Target, a bacterial TerB family tellurite resistance protein: MMKYKIKKDQVQDILAIVLCIASKDGIISQTELTTLKKEFSNIFTLKLTDKQNNQALEDFFSSNDQIEDYLEKIEDHELRIPILRLSLISAASDGFDIKENIGYQKALMIWNLSNEEDVLKREDSSDSE

Starting antibody Fv: VH: DVQLQESGPSLVKPSQTLSLTCSVTGDSVESGIWSWIRKFPGNRLEYMGYVNFQGDKYYNPSLKSRISITRDTSKNQYYLDLNSVTTEDTATYYCANGFGRYWGQGTLVTVSA VL: DIVLTQSPATLSVTPGNSVSLSCRASQSVYSRLHWYQQKSHESPRLLIKYASRRLSGIPSRFRGRGRGTRFRLSINSVETEDFGMYFCQQGDEDPDTFGGGTKLEIK

The site is mostly helical, with acidic D9, D13, E58 and D59, basic K8, K51 and K73, polar Q12 and N54, and hydrophobic L33, L57 and F61. Binder residues carry VH or VL and are numbered sequentially along each chain; bare residues are the target's. All structures and outcomes here are computed, with no experimental check. Each variant is compared with the parent sequence, meaning the best design so far.

The first variant is VH Q54F + VL D94E. VH Q54, in CDR-H2, rests against Q30, and VL D94, in CDR-L3, forms a salt bridge with K51. Predicted affinity following these swaps turns out higher. The phenylalanine also reaches L33, plausibly burying hydrophobic surface, while the glutamate touches K51 without the bridge. VH F99 and the VL G91 backbone pick up K51, as some VH contacts with E58 and F61 go. The credit can't be split, and both swaps enter the parent sequence.

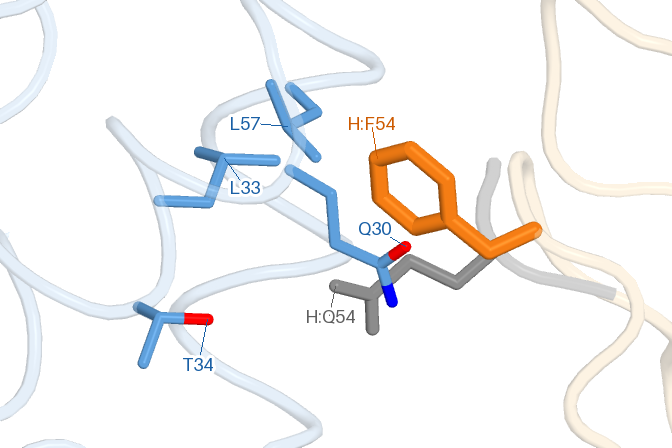
VH Q54F near Q30, L33 and L57, with the old side chain gray, the new one orange and target residues blue. In every panel, a dashed line is a polar contact in that particular model; only those that persist from model to model count as bonds in the text.

In VH I33L + VH F54G, the isoleucine being replaced touches N54 and hydrogen-bonds to E58 through its backbone, and the phenylalanine covers Q30 and L33. Under these swaps, predicted affinity moves sharply downward. No reliable pose emerges, but glycine has no side chain to cover L33, which may contribute.

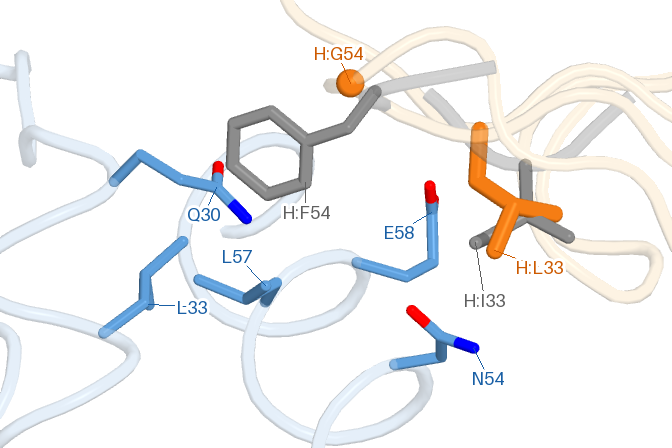
VH I33L + VH F54G with Q30, L33, N54, L57 and E58.

VH F54Y + VH F99R changes the ring beside Q30 and L33 and the CDR-H3 ring lying across K51, N54, Q55 and E58. With this pair, modelled affinity falls steeply. The tyrosine keeps its neighbours and hydrogen-bonds to N53. The arginine bridges to D59 but leaves K51 and N54, so the new polar bonds may not repay the lost aromatic packing.

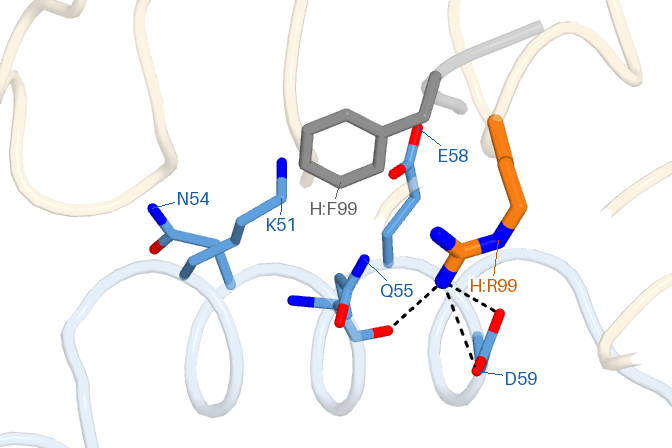
VH F99R among K51, N54, Q55, E58 and D59.

Next is VH I33Y + VH R101S. The isoleucine sits against N54, and the arginine, in CDR-H3, touches S62 and hydrogen-bonds to its backbone. Affinity is predicted to be much lower, and the binder cannot be placed with confidence. Tyrosine may crowd N54, or serine may fall short of S62.

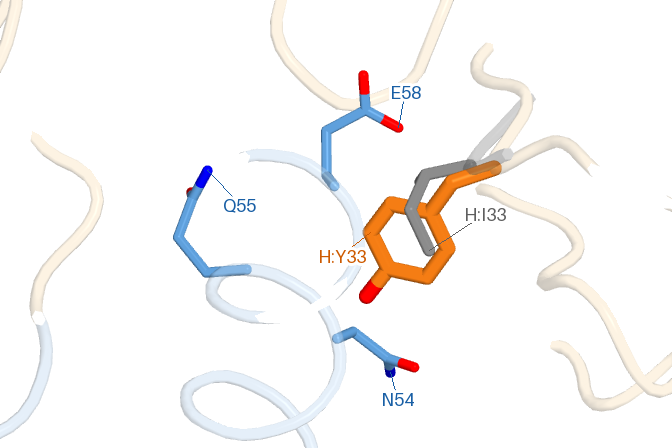
VH I33Y laid onto the parent's pose, near N54, Q55 and E58.

VH Y50S + VL Y50F alters a tyrosine in each chain. VH Y50 hydrogen-bonds to N54, while VL Y50, in CDR-L2, touches Q12 and hydrogen-bonds to D59. Under these swaps, computed affinity moves far downward. The pose is uncertain, though neither replacement is likely to preserve the original hydrogen bond.

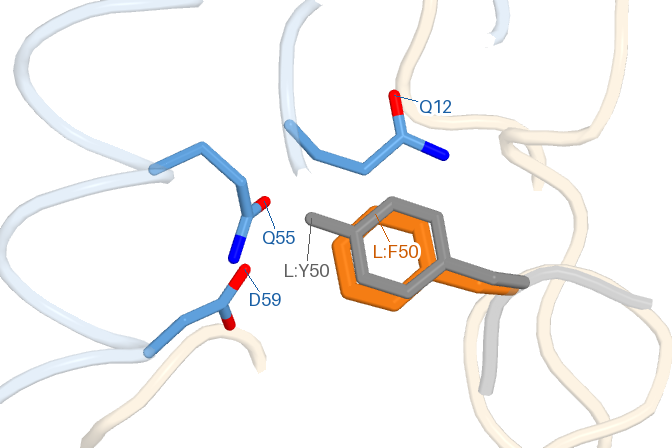
VL Y50F laid onto the parent's pose, near Q12, Q55 and D59.

VL Y30W + VL Y50F pairs the same change beside Q12 and D59 with a larger ring in CDR-L1, where VL Y30 leans on K8. Predicted affinity falls a long way, with no dependable pose. The missing hydroxyl is a shared suspect, though tryptophan's bulk could matter too.

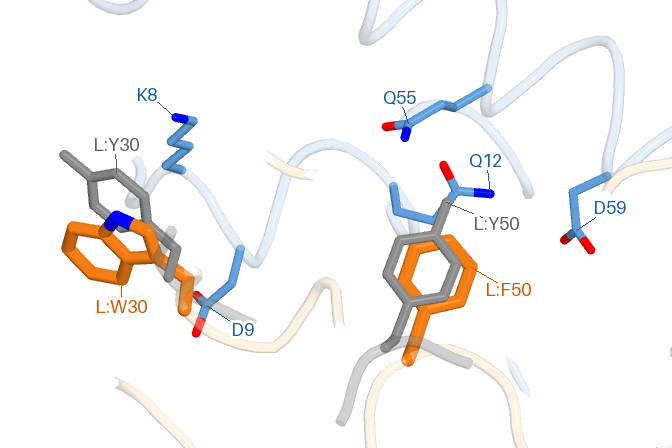
VL Y30W + VL Y50F with K8, D9, Q12, Q55 and D59.

In VL R53G + VL D96E, the original arginine pairs with D13 while lying against the like-charged K73, and the aspartate pairs with K51. Modelled affinity turns out much lower, and the complex is unresolved. Glycine cannot bridge to D13, and glutamate's extra length may misplace the charge facing K51.

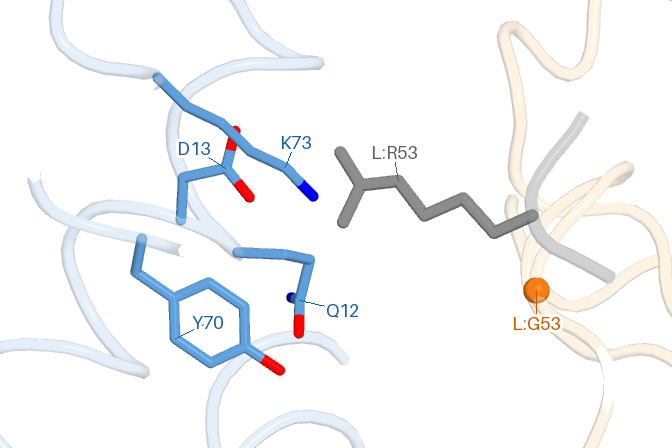
VL R53G near Q12, D13, Y70 and K73.

VL K49Y + VL E94Q removes the charge from a framework lysine that grazes D59 and from the glutamate touching K51. Under these swaps, expected affinity moves well downward. There is no trustworthy pose to read, but both residues faced opposite charges, so weaker electrostatic attraction is plausible.

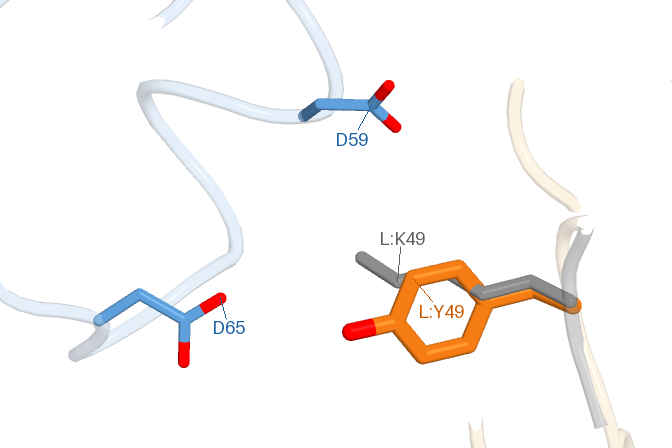
VL K49Y laid onto the parent's pose, near D59 and D65.

VH G32N + VL R32M changes the first CDR of each chain. The glycine only brushes E58. The arginine hydrogen-bonds to Q12 and the K8 backbone, with its positive charge close to that of K8. With these swaps, predicted affinity rises. Methionine rests against Q12, asparagine skims E58, F61 and S62, and VL K49 gains a salt bridge to D59. Relief of repulsion with K8 is a reasonable guess, though neither swap is tested alone. This becomes the parent sequence.

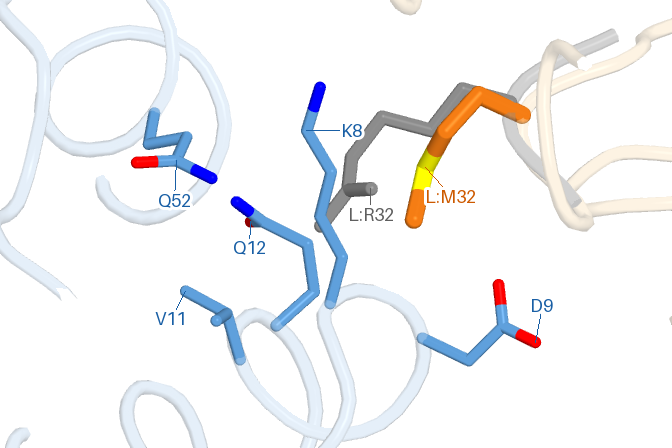
VL R32M among K8, D9, V11, Q12 and Q52.

VL Y50L + VL E94F replaces the tyrosine against Q12 and D59 and the glutamate beside K51. Predicted affinity turns out far lower, without a credible pose. Hydrophobic side chains probably suit these charged neighbours poorly.

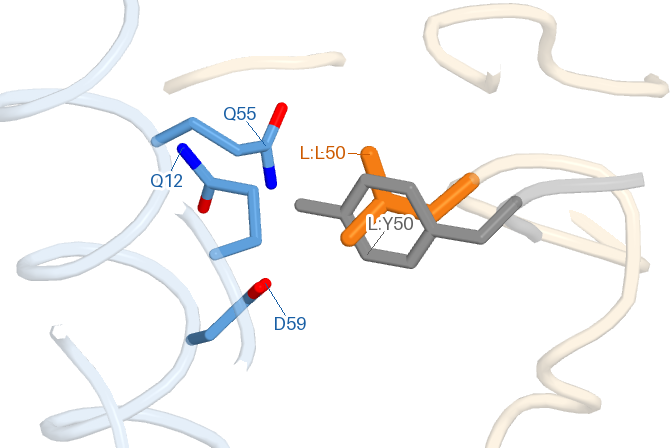
VL Y50L near Q12, Q55 and D59.

In VH F54L + VL G91N, the phenylalanine starts out on Q30 and L33, and the glycine's backbone hydrogen-bonds to K51. Under this pair, modelled affinity moves steeply downward, and no pose is well supported. Leucine may cover the patch less well, or a side chain at VL 91 may obstruct the approach to K51.

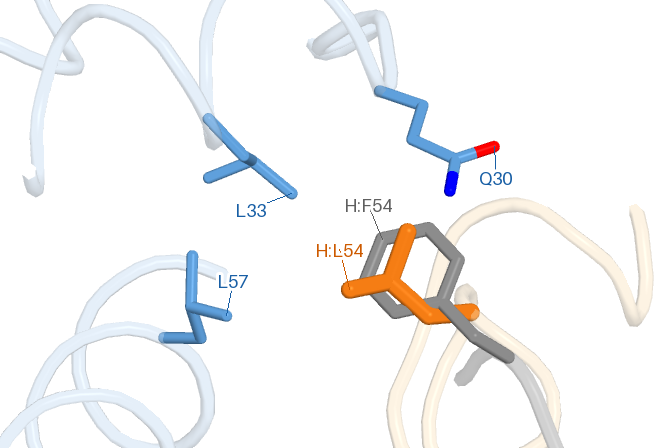
VH F54L near Q30, L33 and L57.

VH F99Y + VL D96S involves the ring spanning K51, N54, Q55 and E58 and the aspartate bridged to K51. Computed affinity falls heavily, and the placement is unreliable. Serine cannot form that salt bridge, and the added hydroxyl may fit badly at the centre of the interface.

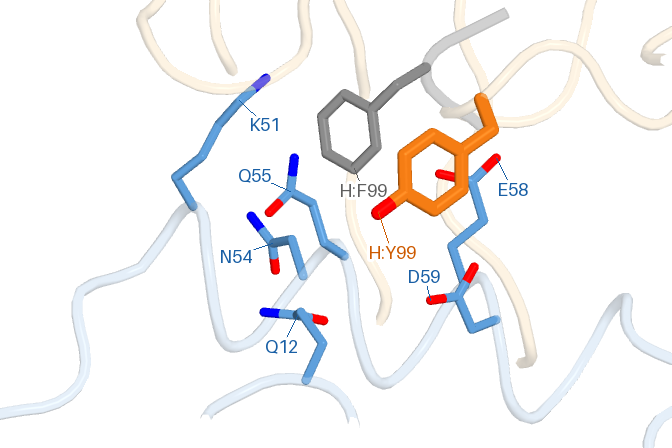
VH F99Y with Q12, K51, N54, Q55, E58 and D59.

VH Y50F + VL D92E edits the hydrogen-bond partner of N54 and the salt-bridge partner of K8. Predicted affinity turns out much lower. Glutamate keeps the bridge, but phenylalanine hardly reaches N54, and VH F99 and VL G91 both let go of K51. The lost hydroxyl is the likelier cause, consistent with the earlier serine at VH 50.

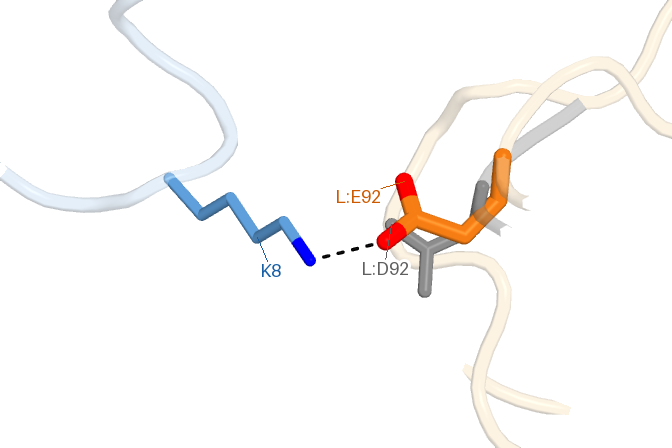
VL D92E beside K8.

VH R101V + VL Y50F changes the arginine holding S62 and the tyrosine on Q12 and D59. Under these swaps, expected affinity moves far downward. Valine finds no stable contact, and phenylalanine retains Q12 but loses D59. VH F99 shifts from K51 and N54 toward D59, suggesting that the replaced residues help position the binder.

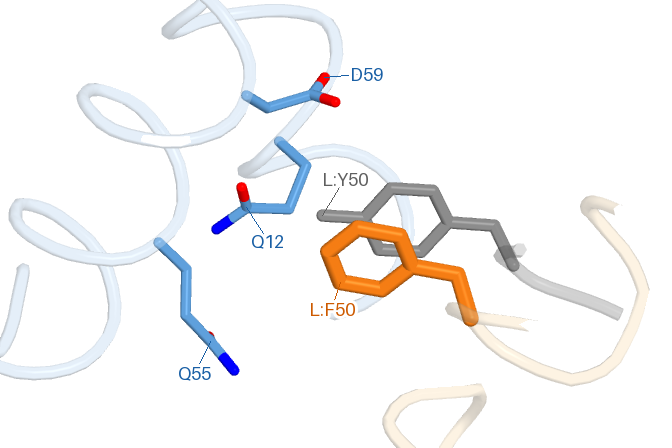
VL Y50F with Q12, Q55 and D59.

VL K49R + VL Y50N alters neighbours that engage D59, through a salt bridge and a hydrogen bond respectively. With this pair, predicted affinity falls sharply. Arginine preserves the bridge, whereas asparagine leaves Q12 and only grazes D59. VH F99 also loses K51, N54 and Q55. Asparagine is polar but probably too short to do the tyrosine's job.

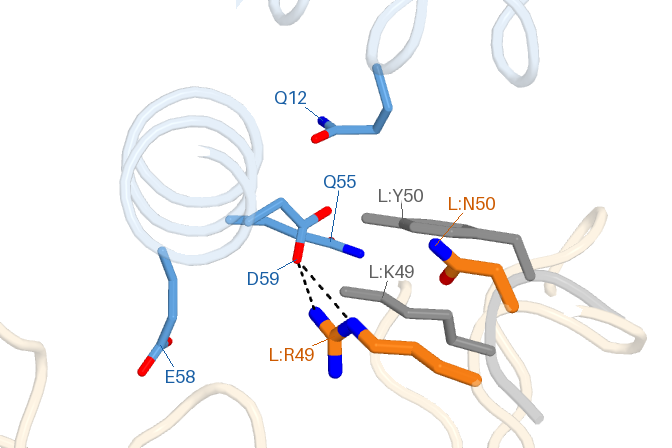
VL K49R + VL Y50N near Q12, Q55, E58 and D59.

The best design overall carries VH G32N + VH Q54F + VL R32M + VL D94E. It is predicted to bind far better than the start, with a confidently modelled interface.

Final sequence: VH: DVQLQESGPSLVKPSQTLSLTCSVTGDSVESNIWSWIRKFPGNRLEYMGYVNFFGDKYYNPSLKSRISITRDTSKNQYYLDLNSVTTEDTATYYCANGFGRYWGQGTLVTVSA VL: DIVLTQSPATLSVTPGNSVSLSCRASQSVYSMLHWYQQKSHESPRLLIKYASRRLSGIPSRFRGRGRGTRFRLSINSVETEDFGMYFCQQGDEEPDTFGGGTKLEIK

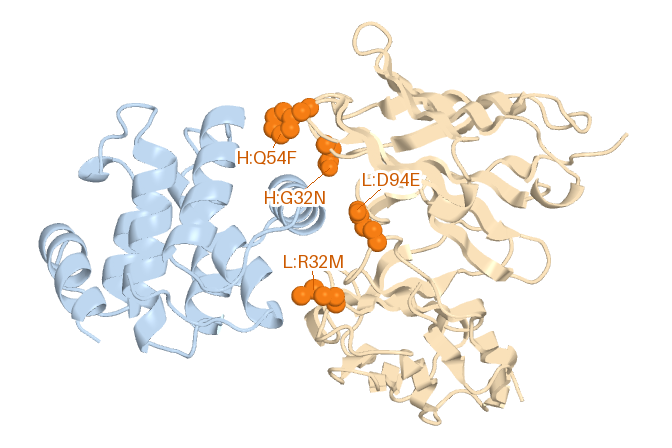
The whole final complex, target pale blue and binder pale orange, with side chains that differ from the start as orange spheres.

Since every variant combines swaps, preferences at single positions are inferences. On VH, the predictions favor phenylalanines at 53 and 54 over L57, F61 and L33, and another at 99 across K51 to E58. They also favor isoleucine at 33 and a tyrosine hydroxyl at 50 for N54, with a long hydrogen-bond donor at 101 for S62.

On VL, they favor complementary charges: acids at 92, 94 and 96 facing K8 and K51, and bases at 49, 53 and 67 facing D59, D13 and D9. Position 32 appears to suit a neutral side chain against Q12. Tyrosine at VL 50 has the most consistent support, since every variant replacing it is predicted to be much worse.

The things to avoid, on these predictions, are removing either position 50 hydroxyl, shrinking the VH aromatics or making them more polar, stripping paired charges, and placing a positive charge beside K8.